Mutations in a helical minibinder against an Hpt domain-containing protein

The starting design is a 94-residue minibinder that lays its second and third helices against a largely helical surface of an Hpt domain-containing protein from Balneolaceae. All structures and outcomes here are computed predictions, with no laboratory measurement behind them.

Starting design: GLEELRAFYLAKLERRLEEVAAEGPTTPEMLREARARMRHAFDKAFDMAVENAREDGGSEEEIIDRVADYIPAIERVVLQALHAIIRKLRRQAQ

Target, possibly one domain of the full protein: MLKLDLSYLEDITGGDAEVIQEMLILFIEDIPQQISEIKEAIQGNNLEEMASHAHKLKPTLQYVGLSEAYEIVKNLEQIGKSGEGKENVKELFQKLERNSEEFMPVLKSHASSLD

Modelled complex:
């Protein structure tokens, strides 16, 4: 079961709900774009580019406590940096895509439920 | 070192705060609150980047380089928070 942990985001924003909502909106736009960039890098067999986009996505996932996605993206980054384990890239990316299909609605619901 | 890197990018963000503040009505109280919130957000994000960078070990110089790689993401998230804070404070003042 996927759950958000917003404690880091709350620390960064000082717990301000309106600010949290605006940041969630940013992340909701960012995450699919970064996942798409990772996909394109994989399709182009560009491990360096894959690592670069994975690197950029890590802080966002950490800020909203998406630990499973964070670990997948960290693994993709390491593979792209080292060149070792590239046979696992396709499976890891498929896991990331499925995980995002679960977490994106949760992020959107949270952003829209501000009171 | 790490503290020099922190100070450098915090100073850069402080200049961006002044630019954002100049774009519209900003009281000294609003500026003081926005600055405190921006500094807090930056310090928390920077500390997390340091923790992440240390996971791989290595020399202090290597750790500093890895933290530097996170800076664009930190700046983006802190600036987004700053803009949101200023927008809210301006609405409340009206």

Residues belong to the binder unless marked as the target's. On helix 2, Ala41 and Lys44 rest against target Ile12, and Met48 lies among target Tyr8, Gln62 and Tyr63. On helix 3, Tyr70 meets target His55 and Pro59, while Val77 covers target Met23, Phe27 and Tyr63. Salt bridges surround these contacts, with Arg37, Arg87, Lys88 and Arg91 facing an acidic patch formed by target Asp16, Glu18 and Glu22. Each candidate is made from, and compared with, the best design so far, called the parent.

1. According to the prediction, Arg37→Gln/Asn52→Gln makes the binder no better or worse at holding the target. Arg37 gives up its salt bridge to target Asp16 and its hydrogen bond to the backbone of target Thr13. The longer amide at position 52 hydrogen-bonds to target Tyr70 instead of target Gln62. Either the old bonds matter little or the changes offset each other, and the starting design remains the parent.

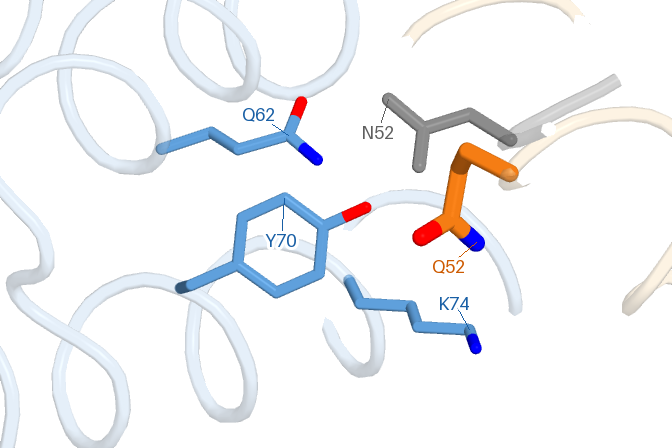
Asn52→Gln near target Gln62, Tyr70 and Lys74, with the old side chain gray, the new one orange and target residues blue. Here and below, any dashes link polar atoms that lie close in one sampled model; the text goes by what most predictions agree on, which may be fewer bonds.

2. Swapped into the parent, Asp69→Leu does not appreciably alter predicted binding. Leucine leans on target His55 just as aspartate does, which suggests that this contact does not require a negative charge. The mutation is not kept.

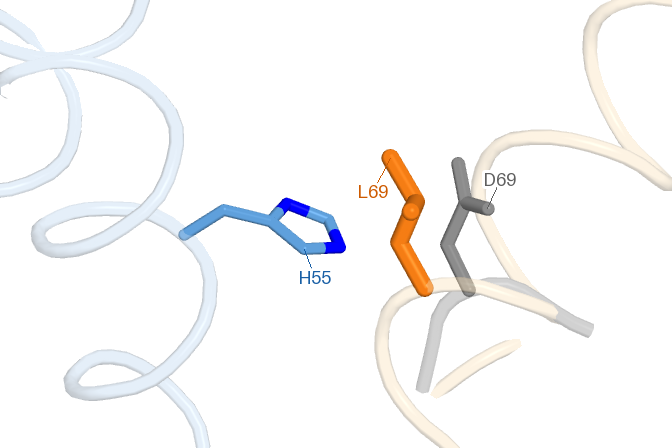
Asp69→Leu beside target His55.

3. The modelled grip of the Ala41→Pro/Glu55→Leu/Asp56→Glu candidate loosens. Pro41 still touches target Ile12, but Leu55 cannot keep the salt bridge to target Lys74, and position 56 only grazes target Gln78 in either form. Proline lacks the backbone hydrogen that a helix uses and may distort helix 2, although its effect is not isolated. The parent stands.

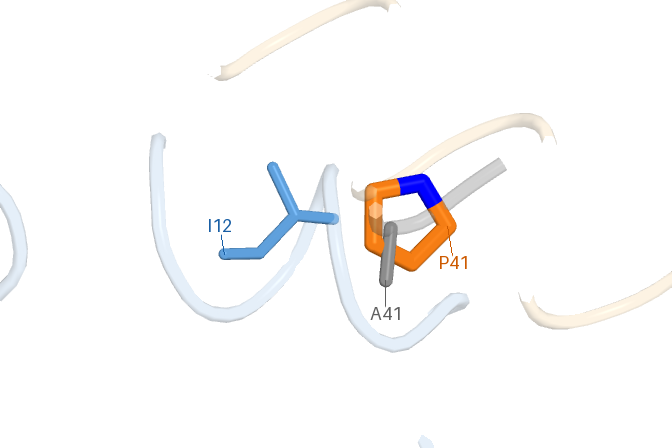
Ala41→Pro beside target Ile12.

4. The computed outcome of Ala41→Lys/Ala81→Tyr for engagement of the target is a large loss. In the parent, Ala41 sits against target Ile12, and Ala81 just reaches target Val19 and Met23. The candidate cannot be placed reliably on the target, so its contacts are unknown. Crowding by the much larger side chains is a plausible cause, and neither is kept.

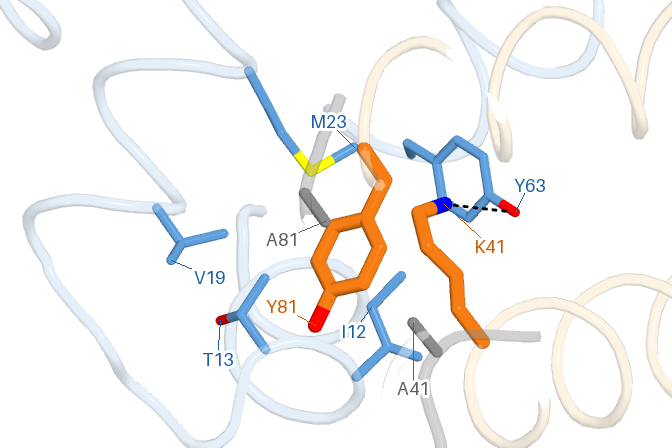
Ala41→Lys and Ala81→Tyr with target Ile12, Thr13, Val19, Met23 and Tyr63.

5. Arg37→Met/His40→Asn is predicted to be a wash. The polar links from Arg37 to target Thr13 and Asp16 disappear, as does the hydrogen bond from His40 to the backbone of target Asp11. Both replacements merely brush the surface, so those links appear dispensable in this setting. The parent is unchanged.

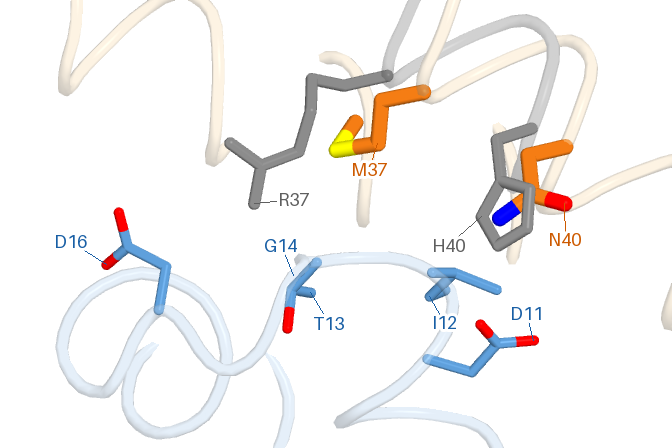
Arg37→Met and His40→Asn near target Asp11, Ile12, Thr13 and Asp16.

6. In the prediction, Lys44→Val/Ala73→Ser makes the binder better at holding the target. Lys44 pairs with target Asp11 and touches target Ile12. Valine forfeits the salt bridge but nestles against target Tyr8, Asp11 and Ile12, with a backbone hydrogen bond to that tyrosine. Ser73 has less contact with target Pro59 than alanine does. Compact nonpolar packing at position 44 may explain the gain, though neither mutation is tested alone. Both are carried forward.

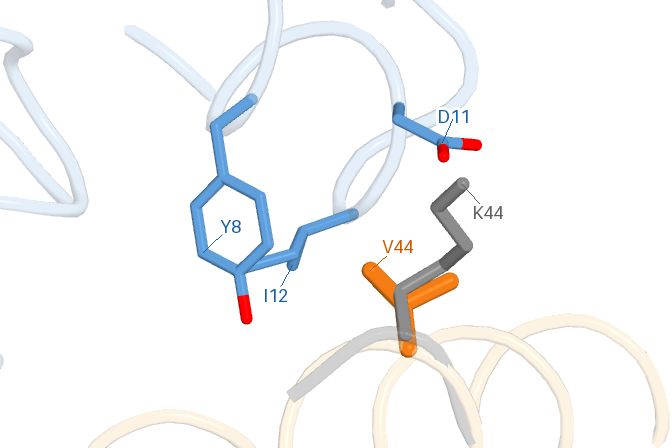
Lys44→Val among target Tyr8, Asp11 and Ile12.

7. Introduced into the new parent, Arg76→Tyr/Val77→Ser/Ala81→Glu severely impairs predicted binding. Tyr76 loses the salt bridge to target Asp30, and Ser77 lies on target Pro59 and Tyr63, no longer covering target Met23 and Phe27. Glu81 brings a carboxylate against target Ile12, Thr13 and Met23. Polar groups probably shed water here with little compensation from so nonpolar a surface. The candidate is dropped.

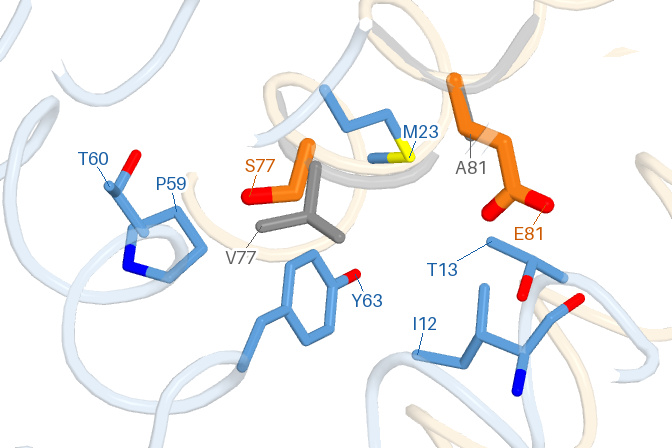
Val77→Ser and Ala81→Glu near target Ile12, Met23, Pro59 and Tyr63, with the old binder laid onto the new pose.

8. With Ala45→Trp/Lys88→Ser, the computed grip on the target loosens sharply. Trp45 reaches target Ile12 and Tyr63, where alanine makes little contact. Ser88 reduces the salt bridge with target Asp16 to a hydrogen bond, and Arg37 also loses its bridge to that aspartate. The indole may be too bulky, the weakened charge pairing may be costly, or both. The parent stays.

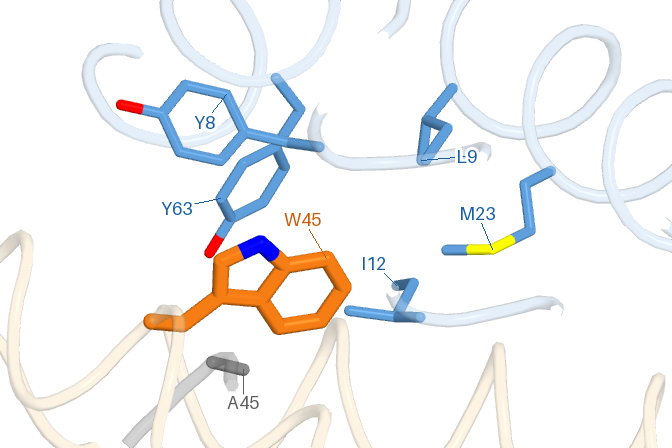
Ala45→Trp among target Tyr8, Leu9, Ile12, Met23 and Tyr63.

9. For Arg37→Gln/Arg87→Tyr, the predicted outcome is a loss of engagement. Gln37 again forgoes the bonds to target Thr13 and Asp16, while Tyr87 finds no lasting partner to replace the salt bridge with target Glu22. Since candidates 1 and 5 tolerate losing Arg37, suspicion falls on position 87, although those candidates have a different parent. Neither mutation is retained.

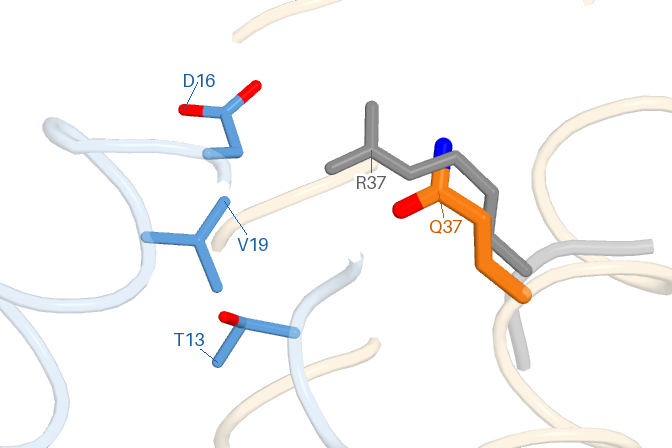
Arg37→Gln near target Thr13, Asp16 and Val19.

10. Val44→Ile/Met48→Phe/Lys88→Glu is expected to be a major setback. Ile44 loses touch with target Tyr8, and Phe48 with target Tyr63. Glu88 abandons the salt bridge to target Asp16 and puts a negative charge near target Glu18. Repulsion from the acidic patch is a reasonable explanation, but poorer packing along helix 2 may share the blame. The parent is unchanged.

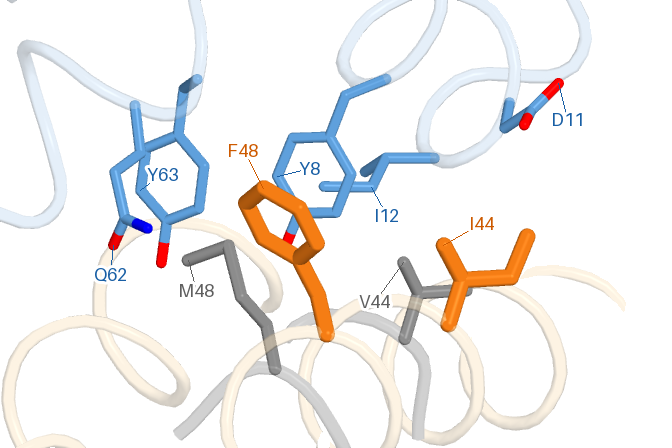
Val44→Ile and Met48→Phe with target Tyr8, Asp11, Ile12, Gln62 and Tyr63.

11. According to the prediction, Ala45→Val/Asp56→Glu/Ala81→Leu improves the binder's hold. Both alanines scarcely reach the target, whereas Val45 meets target Ile12 and Tyr63, and Leu81 settles on target Ile12, Thr13 and Val19. Glu56 gains a salt bridge to target Lys58, albeit near the like charge of target Glu77. Moderate aliphatic side chains seem to fill spare room that tryptophan at 45, or tyrosine or glutamate at 81, may suit poorly. The contributions cannot be separated, and all three mutations enter the parent.

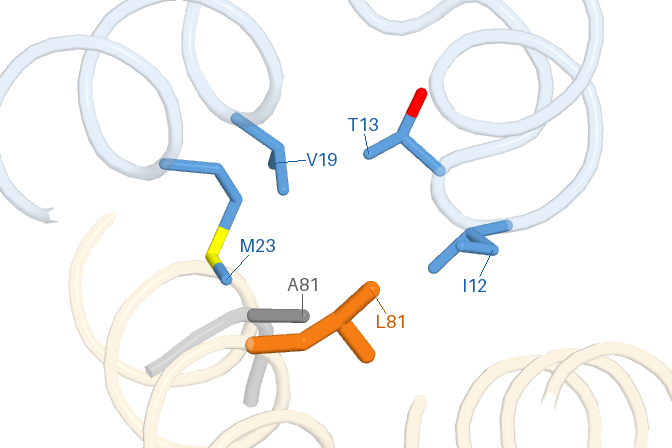
Ala81→Leu among target Ile12, Thr13, Val19 and Met23.

12. Placed in this parent, His40→Asn leaves modelled binding about where it is. Histidine hydrogen-bonds to the side chain and backbone of target Asp11, while asparagine only skims target Asp11 and Ile12. As a single mutation, this is more direct evidence than candidate 5 that those bonds add little. His40 stays.

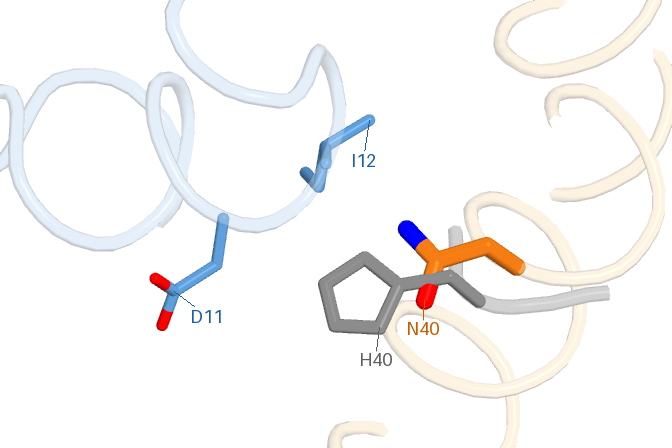
His40→Asn beside target Asp11 and Ile12.

13. The predicted grip of the Glu56→Asp/Ser73→Phe/Lys88→Tyr candidate slackens greatly. The shorter Asp56 no longer pairs with target Lys58, and Tyr88 touches target Asp16 without a salt bridge. Phe73 adds packing against target Pro59 and Tyr63, yet Arg37, His40 and Val44 all lose contacts. The ring may shift the binder's seating, compounding the lost charge pairs. The candidate is set aside.

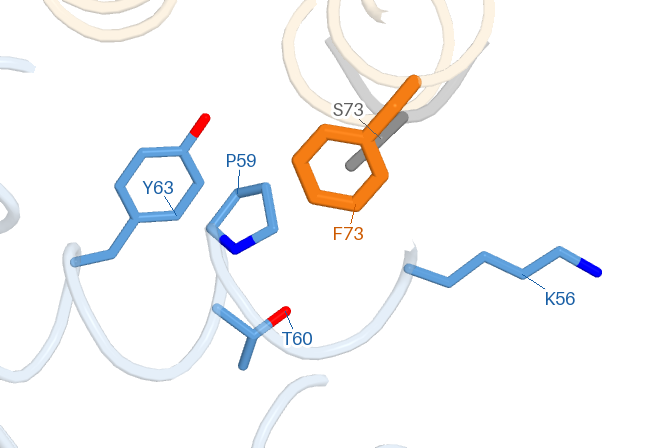
Ser73→Phe near target Lys56, Pro59, Thr60 and Tyr63.

14. The modelled result of Ala41→Gln/Glu55→Pro/Arg91→Glu is a large loss of engagement. Gln41 gains a hydrogen bond to the backbone of target Ile12, but Glu91 loses the salt bridge to target Glu18, and Arg37 parts from target Asp16. Pro55 makes no lasting contact. Crowding at 41, a proline in helix 2 and charge reversal beside the acidic patch could each contribute. None is carried forward.

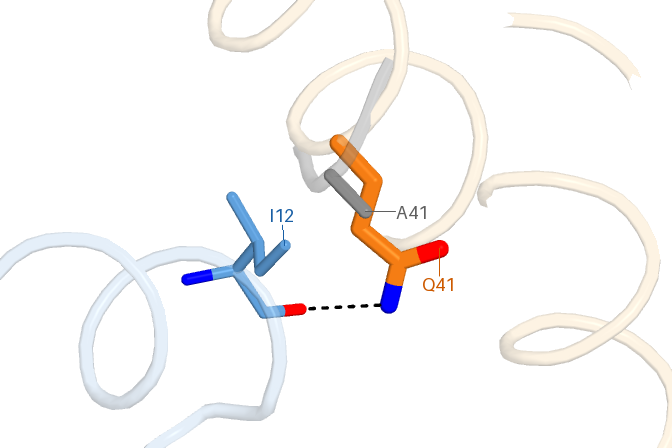
Ala41→Gln beside target Ile12.

15. Glu55→Lys/Glu56→Val/Asp69→Glu is computed to make little difference. Val56 loses the salt bridge to target Lys58, while Glu69 gains one to target Lys81, along with a backbone hydrogen bond to target His55. Lys55 has no stable partner. These peripheral charge pairs may be interchangeable or simply weak, and the parent stands.

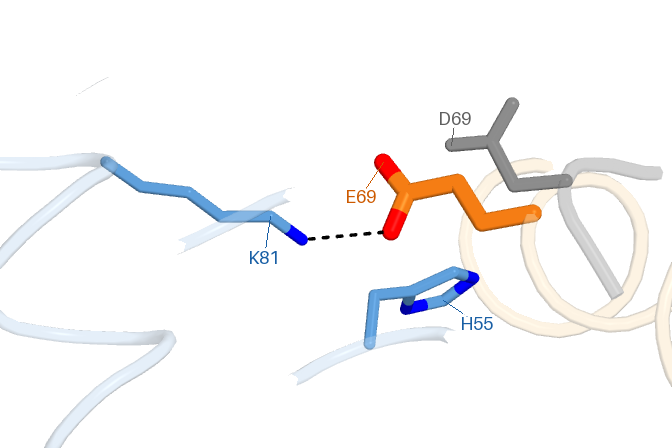
Asp69→Glu with target His55 and Lys81.

16. By the prediction, Arg76→Ser makes the binder better at holding the target. The salt bridge to target Asp30 vanishes and serine forms no persistent contact, but Leu81 now reaches target Met23. Removing the long side chain may let helix 3 settle more favorably. However, the same Leu81 contact appears in candidates 14 and 15 without a gain, so the contacts do not fully explain the result. Ser76 joins the parent.

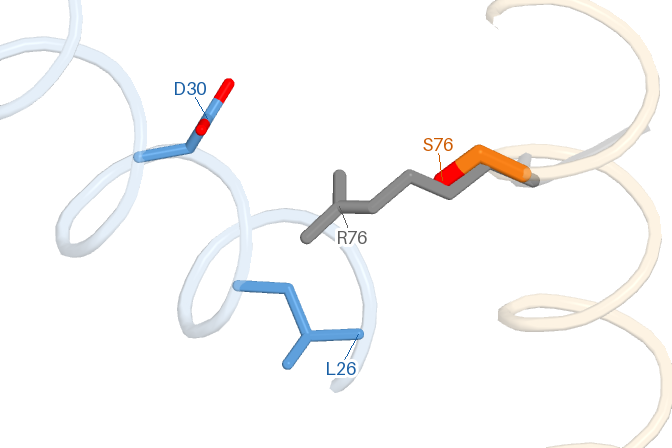
Arg76→Ser near target Leu26 and Asp30.

17. Swapped into that parent, Leu31→Val/Glu60→Pro/Ala68→Leu does not noticeably alter expected binding. None of these positions engages the target steadily before or after mutation, which probably explains why even a proline is tolerated. The mutations are not kept.

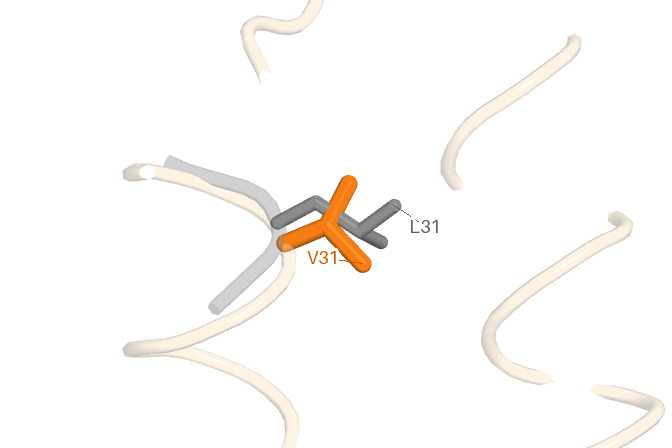
Leu31→Val, with no target residue close enough to be drawn.

18. The computed grip of the Met48→Ala candidate loosens. Methionine's long, flexible side chain spans target Tyr8, Gln62 and Tyr63, whereas alanine reaches only target Tyr8. With no accompanying mutation, the loss belongs to position 48 and most likely reflects the missing packing. Met48 is retained.

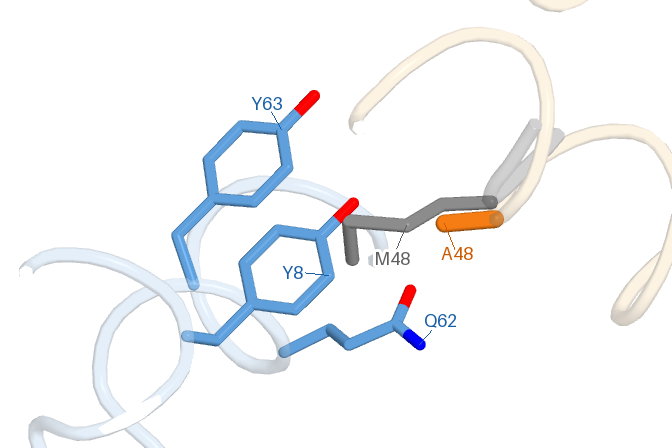
Met48→Ala among target Tyr8, Gln62 and Tyr63.

The best design overall is candidate 16, which carries Lys44→Val/Ala45→Val/Asp56→Glu/Ala73→Ser/Arg76→Ser/Ala81→Leu. Its interface is modelled with confidence, and it is predicted to hold the target far better than the starting design.

Final design: GLEELRAFYLAKLERRLEEVAAEGPTTPEMLREARARMRHAFDVVFDMAVENAREEGGSEEEIIDRVADYIPSIESVVLQLLHAIIRKLRRQAQ

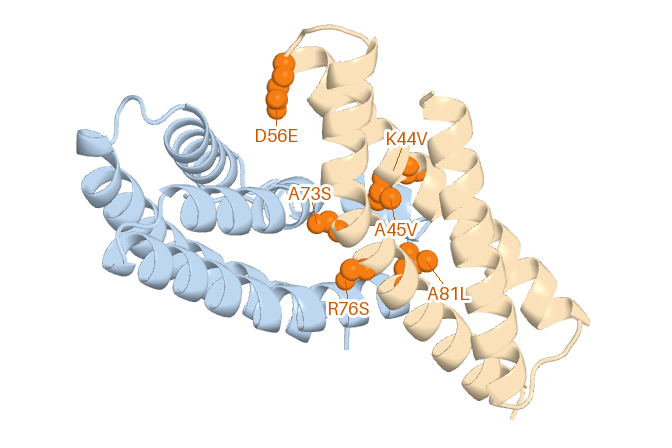
The final complex, with the target pale blue, the binder pale orange and side chains that differ from the start as orange spheres.

Against this target, the predictions favor a closely fitted nonpolar center. Valines at 44 and 45, methionine at 48, valine at 77 and leucine at 81 together cover target Tyr8, Ile12, Val19, Met23, Phe27 and Tyr63. Small side chains appear suitable at 41 and 73, and serine is preferred to arginine at 76. Of these preferences, only those at 48 and 76 rest on single mutations. Tyr70, Gln80 and Ala84 extend the contact surface but are never varied.

The predictions also favor positive side chains at 87, 88 and 91, opposite target Asp16, Glu18 and Glu22, since every candidate that replaces one fares worse, though always alongside other mutations. Polar contacts from 37, 40 and 69 seem more negotiable. The changes to avoid, as far as the predictions show, are acidic residues facing the acidic patch, polar residues at 77 or 81, aromatic bulk at 45, 73 or 81, proline within the contacting stretch of helix 2, enlargement of Ala41 and truncation of Met48.